Scientist: This site on the COX assembly mitochondrial protein of Triparma laevis mixes greasy helical surface with charged side chains. How does a nanobody cover the one while accommodating the other?

The target is: MSSAADRKDTGRDGRLNYSNQAEHALRKELSEIAKTACKENSVALGDCARKEGILVVFKCRKEKDALNSCLNVFTNEKAFEEYKQKRALELSQK

The starting nanobody is: QVQLVESGGGLVQAGGSLRLSCAASGATRDVYFMTWFRQAPGKEREFVAAVVLIVSRTTYLPSVKGRFTISRDNAKNTVYLQMSSLKPEDTAVYYCGGSKSGNVDTESYIKYWGQGTQVTVSS

Computed backbone of the complex, before any changes:
């Protein structure tokens, strides 16, 4: 369970602060969660790309937009701050 | 590995309110979304609401939007469905579901199910 993503320190004002290395690892974790959560949208885009070939940019716009909308749930800064809090809570419950 | 237990169902008159609870236990790290579905007698199970557990996002069946609110308490691993302005058409068994997939309105992508709680709305 120990990883660079699990390290944290408390800042001057008592709020949780993670090192730059730990924040990078948490962002990578959140990205992997997003890929898993949005897998069906990614498969749909891939299927469309295989069907349309070089026309993918023009013919698969809806599939690309659906994937981007799904990923945006996870990749904004508010989502990252919420994820940091969730990870801190999980570590405190061990 | 994840157990889901619903509670809070019952009999209520039209216009009334109920709050359903779904408590999750076990290997809950494997669940990114919690959902509510409902099934009326003789009908297929239908999506009602979902919440993303790791960020604050919700989705609703259009016919319940504005009347139902899904929320979560991460410390208790519990999701709630606050139902107001209830109608006889809301009568159903309500099921809590857990999923890794963002296709939360599709029954086949829901990995874990609770046993259900009955909601009956009388006129």
């Amino acid at each position: 369970m120990s990883s660079a993503a699990d390290r944290k320190d408390t800042g001057r004002d008592g709020r949780l602060n993670y090192s730059n290395q730990a924040e990078h690892a948490l962002r990578k974790e959140l990205s992997e969660i997003a890929k898993t959560a949005c897998k069906e949208n990614s498969v749909a885009l891939g299927d469309c790309a295989r069907k349309e070939g070089i026309l993918v940019v023009f013919k698969c716009r809806k599939e690309k937009d659906a994937l981007n909308s799904c990923l945006n749930v996870f990749t904004n800064e508010k989502a990252f701050e919420e994820y940091k809090q969730k990870r801190a809570l999980e570590l405190s419950q061990k | 590995q994840v157990q889901l237990v619903e509670s809070g169902g019952g009999l209520v008159q039209a216009g009334g309110s109920l709050r359903l609870s779904c408590a999750a236990s076990g290997a809950t790290r494997d669940v990114y979304f919690m959902t509510w579905f409902r099934q009326a007698p003789g009908k297929e199970r239908e999506f009602v609401a979902a919440v993303v557990l790791i960020v604050s996002r919700t989705t609703y069946l259009p016919s319940v939007k504005g009347r139902f609110t899904i929320s979560r308490d991460n410390a208790k691993n519990t999701v709630y469905l606050q139902m107001s302005s209830l109608k006889p058409e809301d009568t159903a068994v309500y099921y809590c579901g857990g999923s890794k997939s963002g296709n939360v309105d599709t029954e086949s992508y829901i990995k874990y199910w609770g046993q259900g709680t009955q909601v009956t709305v009388s006129s």

Colleague: Every structure and effect here is computed, with no experimental confirmation. Numbering runs sequentially along each chain, without an antibody scheme. Mutations are in the binder, and each variant is compared with the parent, the best design so far.

Scientist: In CDR2, Arg57 rests against the target's Val73. What does p.Arg57Ser do to affinity?

Colleague: It lowers predicted affinity, and no reliable pose emerges. Serine may be too short to replace arginine's long hydrocarbon stem.

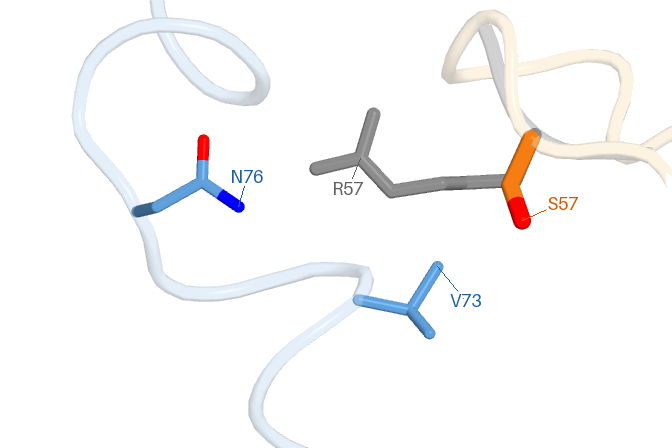
p.Arg57Ser on the parent's pose near target Val73 and Asn76, with the old side chain gray, the new orange and target residues blue. The close-ups each come from a single predicted structure, whose polar contacts are dashed; the description keeps to bonds found in a majority of the models.

Scientist: Tyr32 in CDR1 lies across target Ile33, Thr36 and Ala37. Imagine only p.Tyr32His differs. How does affinity compare?

Colleague: It is predicted to be lower, with the placement uncertain. A smaller, more polar ring probably covers this patch less well.

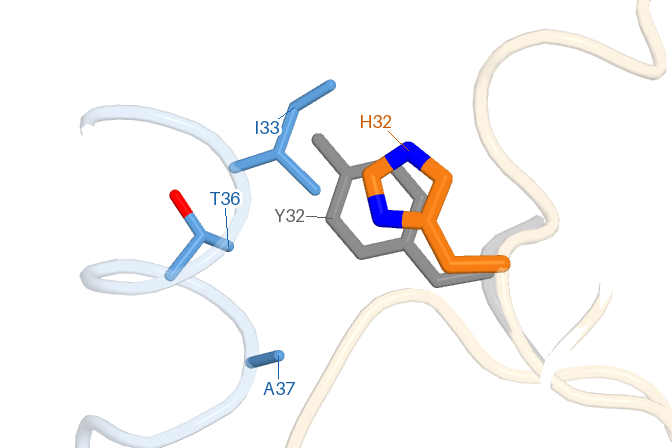
p.Tyr32His on the parent's pose, with target Ile33, Thr36 and Ala37.

Scientist: Ile54 in CDR2 touches target Ile33, Phe74 and Lys86. Does p.Ile54Val gain or lose affinity?

Colleague: It gains in the prediction and becomes the parent. Valine meets Ile33, Phe74 and Tyr83, while binder Arg29 gains a salt bridge to target Glu90. Losing a methyl may let this version settle differently.

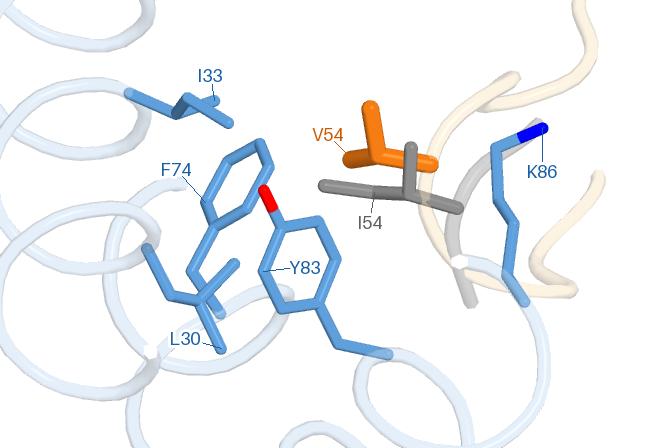
p.Ile54Val among target Leu30, Ile33, Phe74, Tyr83 and Lys86.

Scientist: Tyr109 in CDR3 leans on target Glu40. Would p.Tyr109Phe make a poorer binder?

Colleague: No, it is modelled as about equally good, so the parent stays. The ring still meets Glu40, suggesting the hydroxyl matters little. Binder Arg29 loses both its Glu90 bridge and its proximity to the target's like-charged Arg87, which may cancel out.

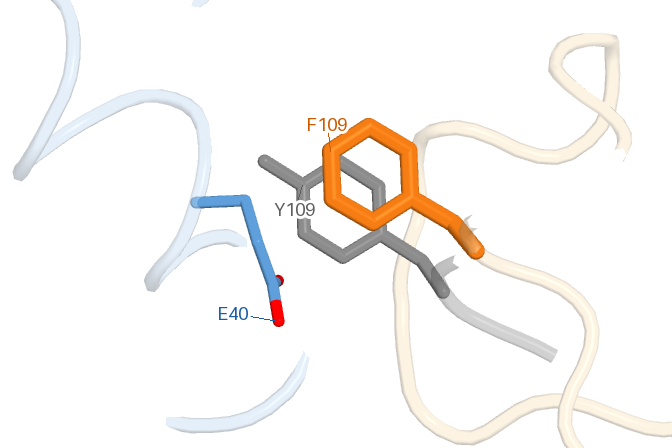
p.Tyr109Phe beside target Glu40.

Scientist: Gly102 in CDR3 forms a backbone-to-backbone hydrogen bond with target Ala37. Would p.Gly102Ala loosen the hold?

Colleague: No, it tightens the predicted hold and is carried forward. The same bond remains, so contacts don't explain the gain. Alanine may stiffen the loop while remaining small enough to fit.

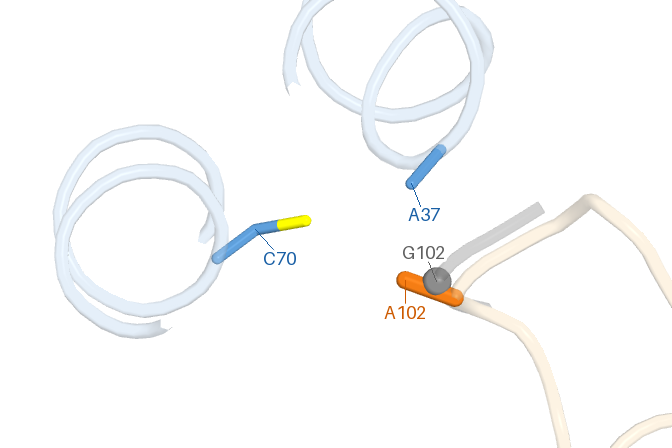
p.Gly102Ala near target Ala37 and Cys70.

Scientist: Back to Arg57, against target Val73. Is p.Arg57Val stronger, weaker or unchanged?

Colleague: Weaker, by prediction. Valine still touches Val73, but binder Lys100 loses target Thr36. Taken with serine, this suggests arginine's length or charge matters beyond simple greasy contact.

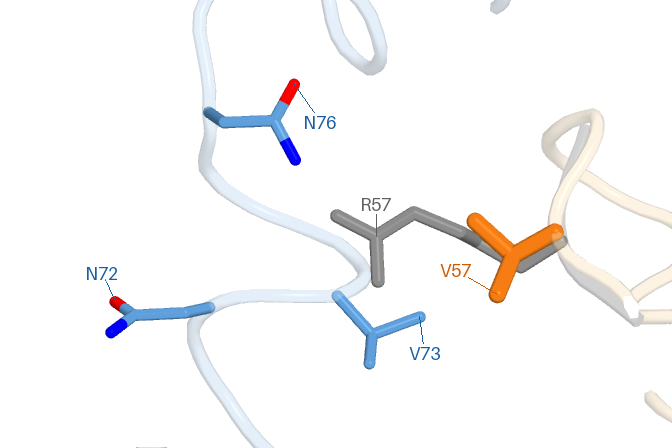
p.Arg57Val near target Asn72, Val73 and Asn76.

Scientist: Tyr32 now covers target Ile33 and Thr36. What does p.Tyr32Glu do?

Colleague: It lowers predicted affinity sharply. Glutamate retains only Ile33. It removes a broad ring and brings charge to a largely nonpolar surface, probably a costly exchange.

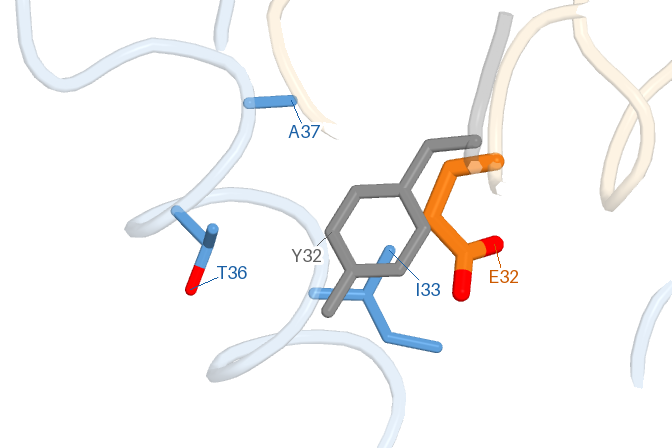
p.Tyr32Glu with target Ile33, Thr36 and Ala37.

Scientist: In CDR2, Val52 contacts target Val73 and Phe74, and Leu53 grazes Lys86. How would a variant with p.Val52Asn and p.Leu53Ile compare?

Colleague: Its computed affinity is much higher, and it becomes the parent. Asn52 keeps only Phe74, and Ile53 still grazes Lys86. Binder Ala102 now nestles against Ala37, but Val54 loses a contact with Lys86, and Ser56 its backbone hydrogen bond to target Glu82. That hardly explains the gain. Loop shape might, and neither mutation can take sole credit.

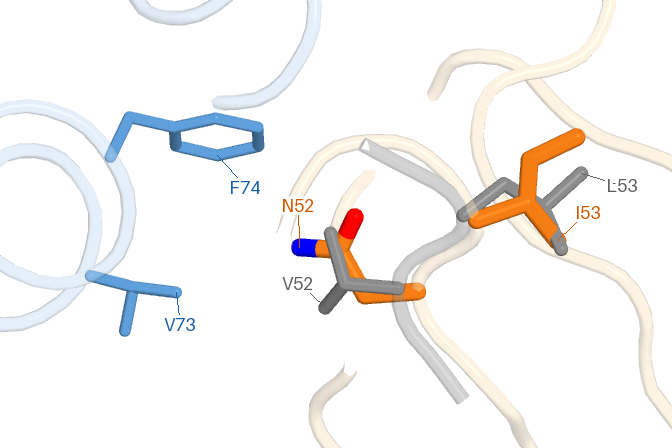
p.Val52Asn and p.Leu53Ile with target Val73 and Phe74.

Scientist: Val54 touches target Ile33, Phe74 and Tyr83, while Ser101 in CDR3 hydrogen-bonds to Glu40. Does combining p.Val54His and p.Ser101Phe gain or lose affinity?

Colleague: It loses heavily in the prediction, leaving no dependable pose. Histidine brings polarity to a greasy patch, and phenylalanine replaces a hydrogen-bonding hydroxyl with bulk. Either could be responsible.

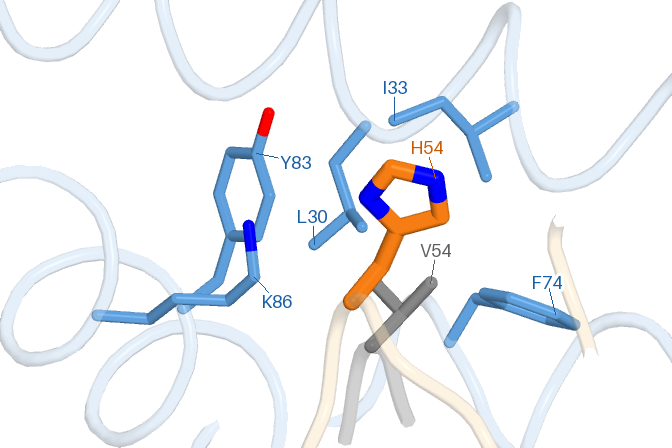
p.Val54His among target Leu30, Ile33, Phe74, Tyr83 and Lys86.

Scientist: Met34 in CDR1 has no steady target contact, and Val54 has those same three partners. Would p.Met34Val with p.Val54Ile make a poorer binder?

Colleague: No, predicted binding is about the same, and the parent stands. Val34 makes no lasting contact, Ile54 keeps all three partners, and binder Val55 picks up target Val73. Valine's earlier advantage may depend on context, or the two mutations may offset each other.

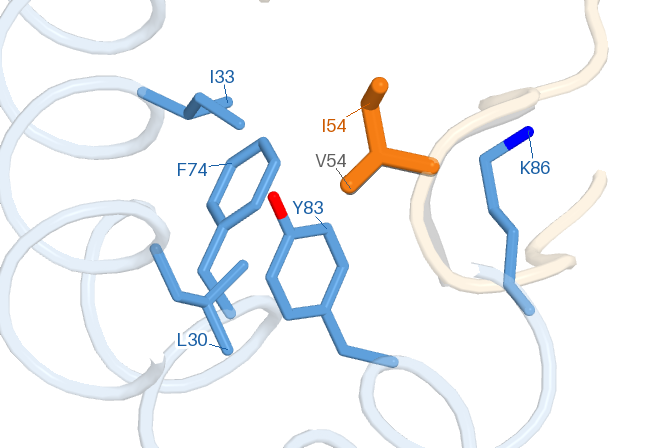
p.Val54Ile among target Leu30, Ile33, Phe74, Tyr83 and Lys86.

Scientist: Ser56 in CDR2 only brushes target Glu82. Would p.Ser56Gly, together with p.Met34Val at that noncontacting position, loosen the hold?

Colleague: No, the modelled hold tightens, and both are kept. Neither new residue steadily touches the target. However, framework Arg72 gains a salt bridge to Glu82, framework Asn74 meets target Lys86, and Arg29 lies against Glu90. Binder Phe33 and Val54 lose target Phe74, and Ala102 loses its packing against Ala37. Glycine might make room for the framework, but its effect isn't isolated.

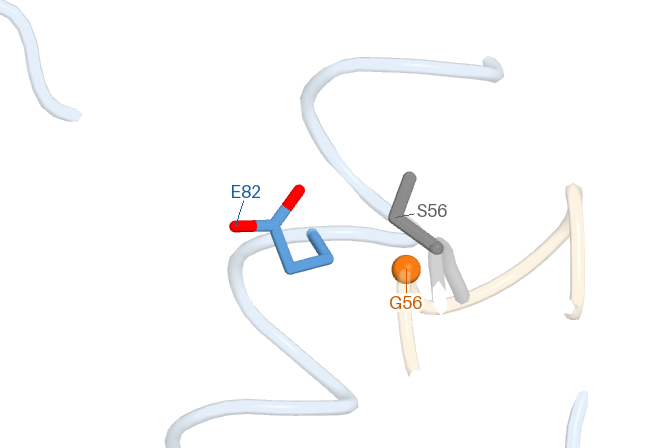
p.Ser56Gly beside target Glu82.

Scientist: Arg29 in CDR1 bridges to target Glu90 and lies against the like-charged Arg87. Val54 contacts Ile33 and Tyr83. Is p.Arg29Tyr plus p.Val54Leu stronger, weaker or unchanged?

Colleague: Far weaker as predicted, without a trustworthy pose. Tyrosine cannot form the salt bridge, and leucine branches differently from valine. Their effects can't be separated.

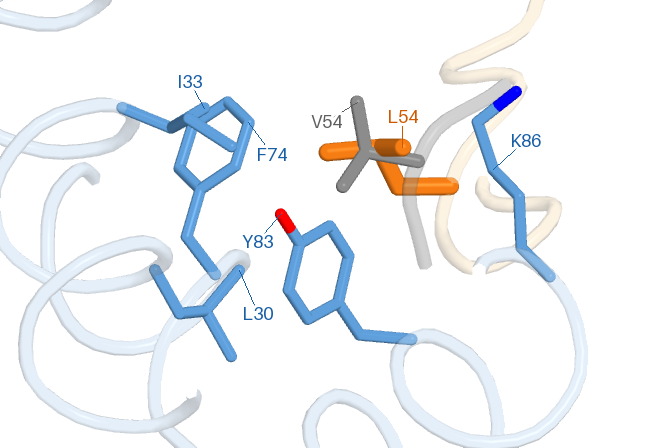
p.Val54Leu among target Leu30, Ile33, Phe74, Tyr83 and Lys86.

Scientist: With Val54 against target Ile33 and Tyr83, and Ser101 bonded to Glu40, what do p.Val54Phe and p.Ser101Thr do together?

Colleague: They lower predicted affinity. Phe54 adds Lys86, but Thr101 loses the hydrogen bond and merely skims Thr36, Ala37 and Glu40. Binder Arg29 gains a hydrogen bond to Tyr83, Tyr32 reaches Ala37, and Asn103 meets Glu40. The lost bond or the ring's bulk may outweigh those additions.

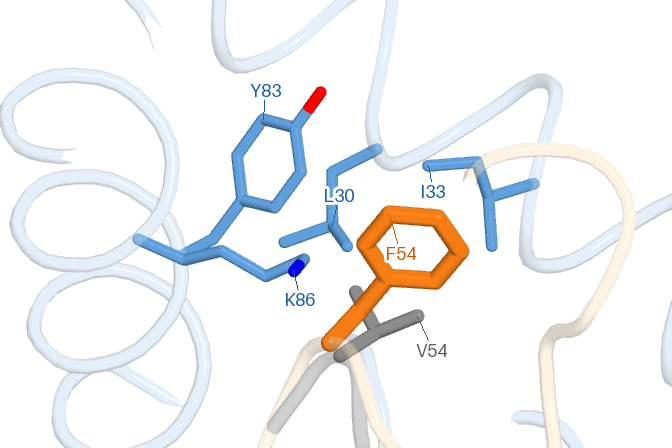
p.Val54Phe among target Leu30, Ile33, Tyr83 and Lys86.

Scientist: Ala102 retains its backbone bond to target Ala37. Imagine p.Ala102Asp alone. How does affinity compare?

Colleague: It is predicted to be far lower, with no convincing placement. Aspartate probably crowds this close backbone approach, and target Glu40 may repel it.

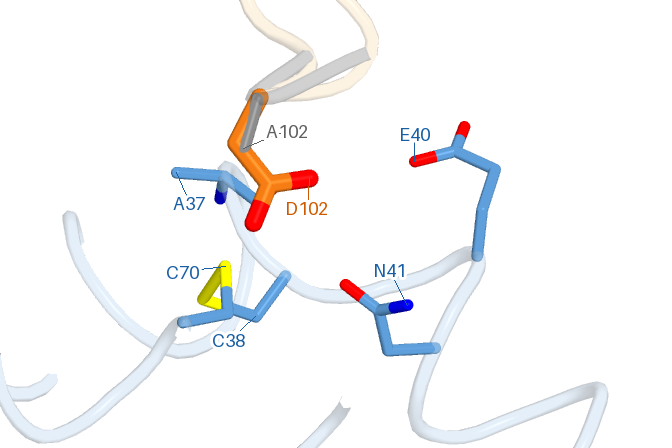
p.Ala102Asp on the parent's pose, with target Ala37, Cys38, Glu40, Asn41 and Cys70.

Scientist: Asn52 touches target Phe74, and Ile53 grazes Lys86. Does p.Asn52Phe with p.Ile53Tyr gain or lose?

Colleague: It loses much of its predicted affinity. Phe52 meets Val73 instead of Phe74, Tyr53 still only grazes Lys86, and binder Arg29 loses its packing against Glu90. One or both rings may distort the loop.

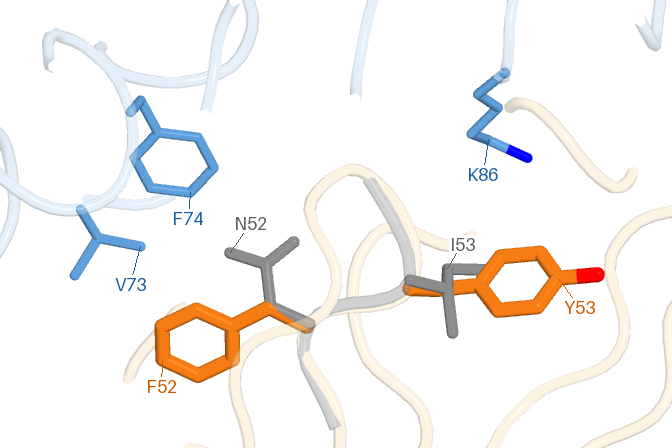
p.Asn52Phe and p.Ile53Tyr with target Val73, Phe74 and Lys86.

Scientist: Val55 in CDR2 sits against target Ala79. Would p.Val55Asn make a poorer binder?

Colleague: Yes, a much poorer one in the prediction, with its pose unresolved. An amide likely pays to shed water here without finding a compensating partner.

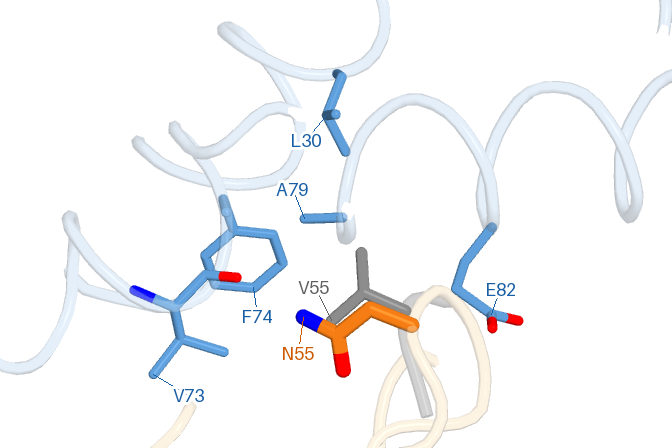
p.Val55Asn on the parent's pose, with target Leu30, Val73, Phe74, Ala79 and Glu82.

Scientist: Which design comes out best?

Colleague: The one carrying p.Met34Val, p.Val52Asn, p.Leu53Ile, p.Ile54Val, p.Ser56Gly and p.Gly102Ala. It is predicted to bind far better than the start, with a confidently modelled interface.

Its sequence is: QVQLVESGGGLVQAGGSLRLSCAASGATRDVYFVTWFRQAPGKEREFVAAVNIVVGRTTYLPSVKGRFTISRDNAKNTVYLQMSSLKPEDTAVYYCGGSKSANVDTESYIKYWGQGTQVTVSS

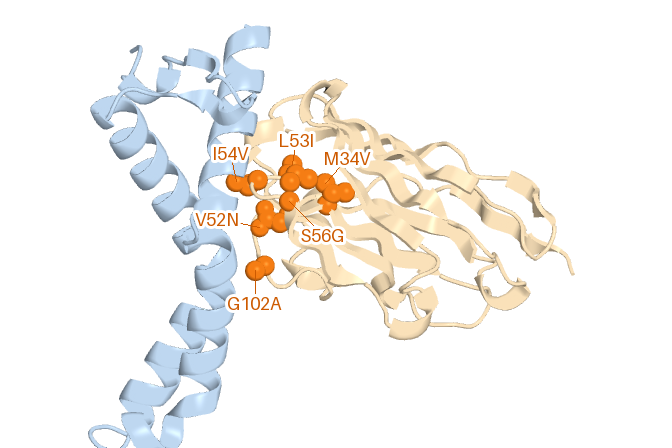
The final complex, with target pale blue, binder pale orange and side chains differing from the start as orange spheres.

Scientist: So what does this target want from a binder?

Colleague: The predictions favor nonpolar cover for its greasy surface: Tyr32's broad ring over target Ile33 and Thr36, Phe33 against Ala37, a compact branched residue at 54 against Ile33 and Tyr83, and Val55 against Ala79. They favor long Arg57 at Val73 and, as a pair, Asn52 and Ile53 near Phe74.

In CDR3, they favor small Ala102 bonding through its backbone to Ala37, alongside Ser101's hydroxyl and either Tyr109 or Phe109 at Glu40. Binder Arg29 and Arg72 complement target Glu90 and Glu82, and framework Ala75 reaches Leu89 and Gln93, though none of these is tested alone.

They disfavor acids at binder positions 32 and 102, histidine at 32, an amide at 55 and shortening Arg57. Rings at 52 to 54 or 101 also fare poorly, although that evidence comes only from paired mutations.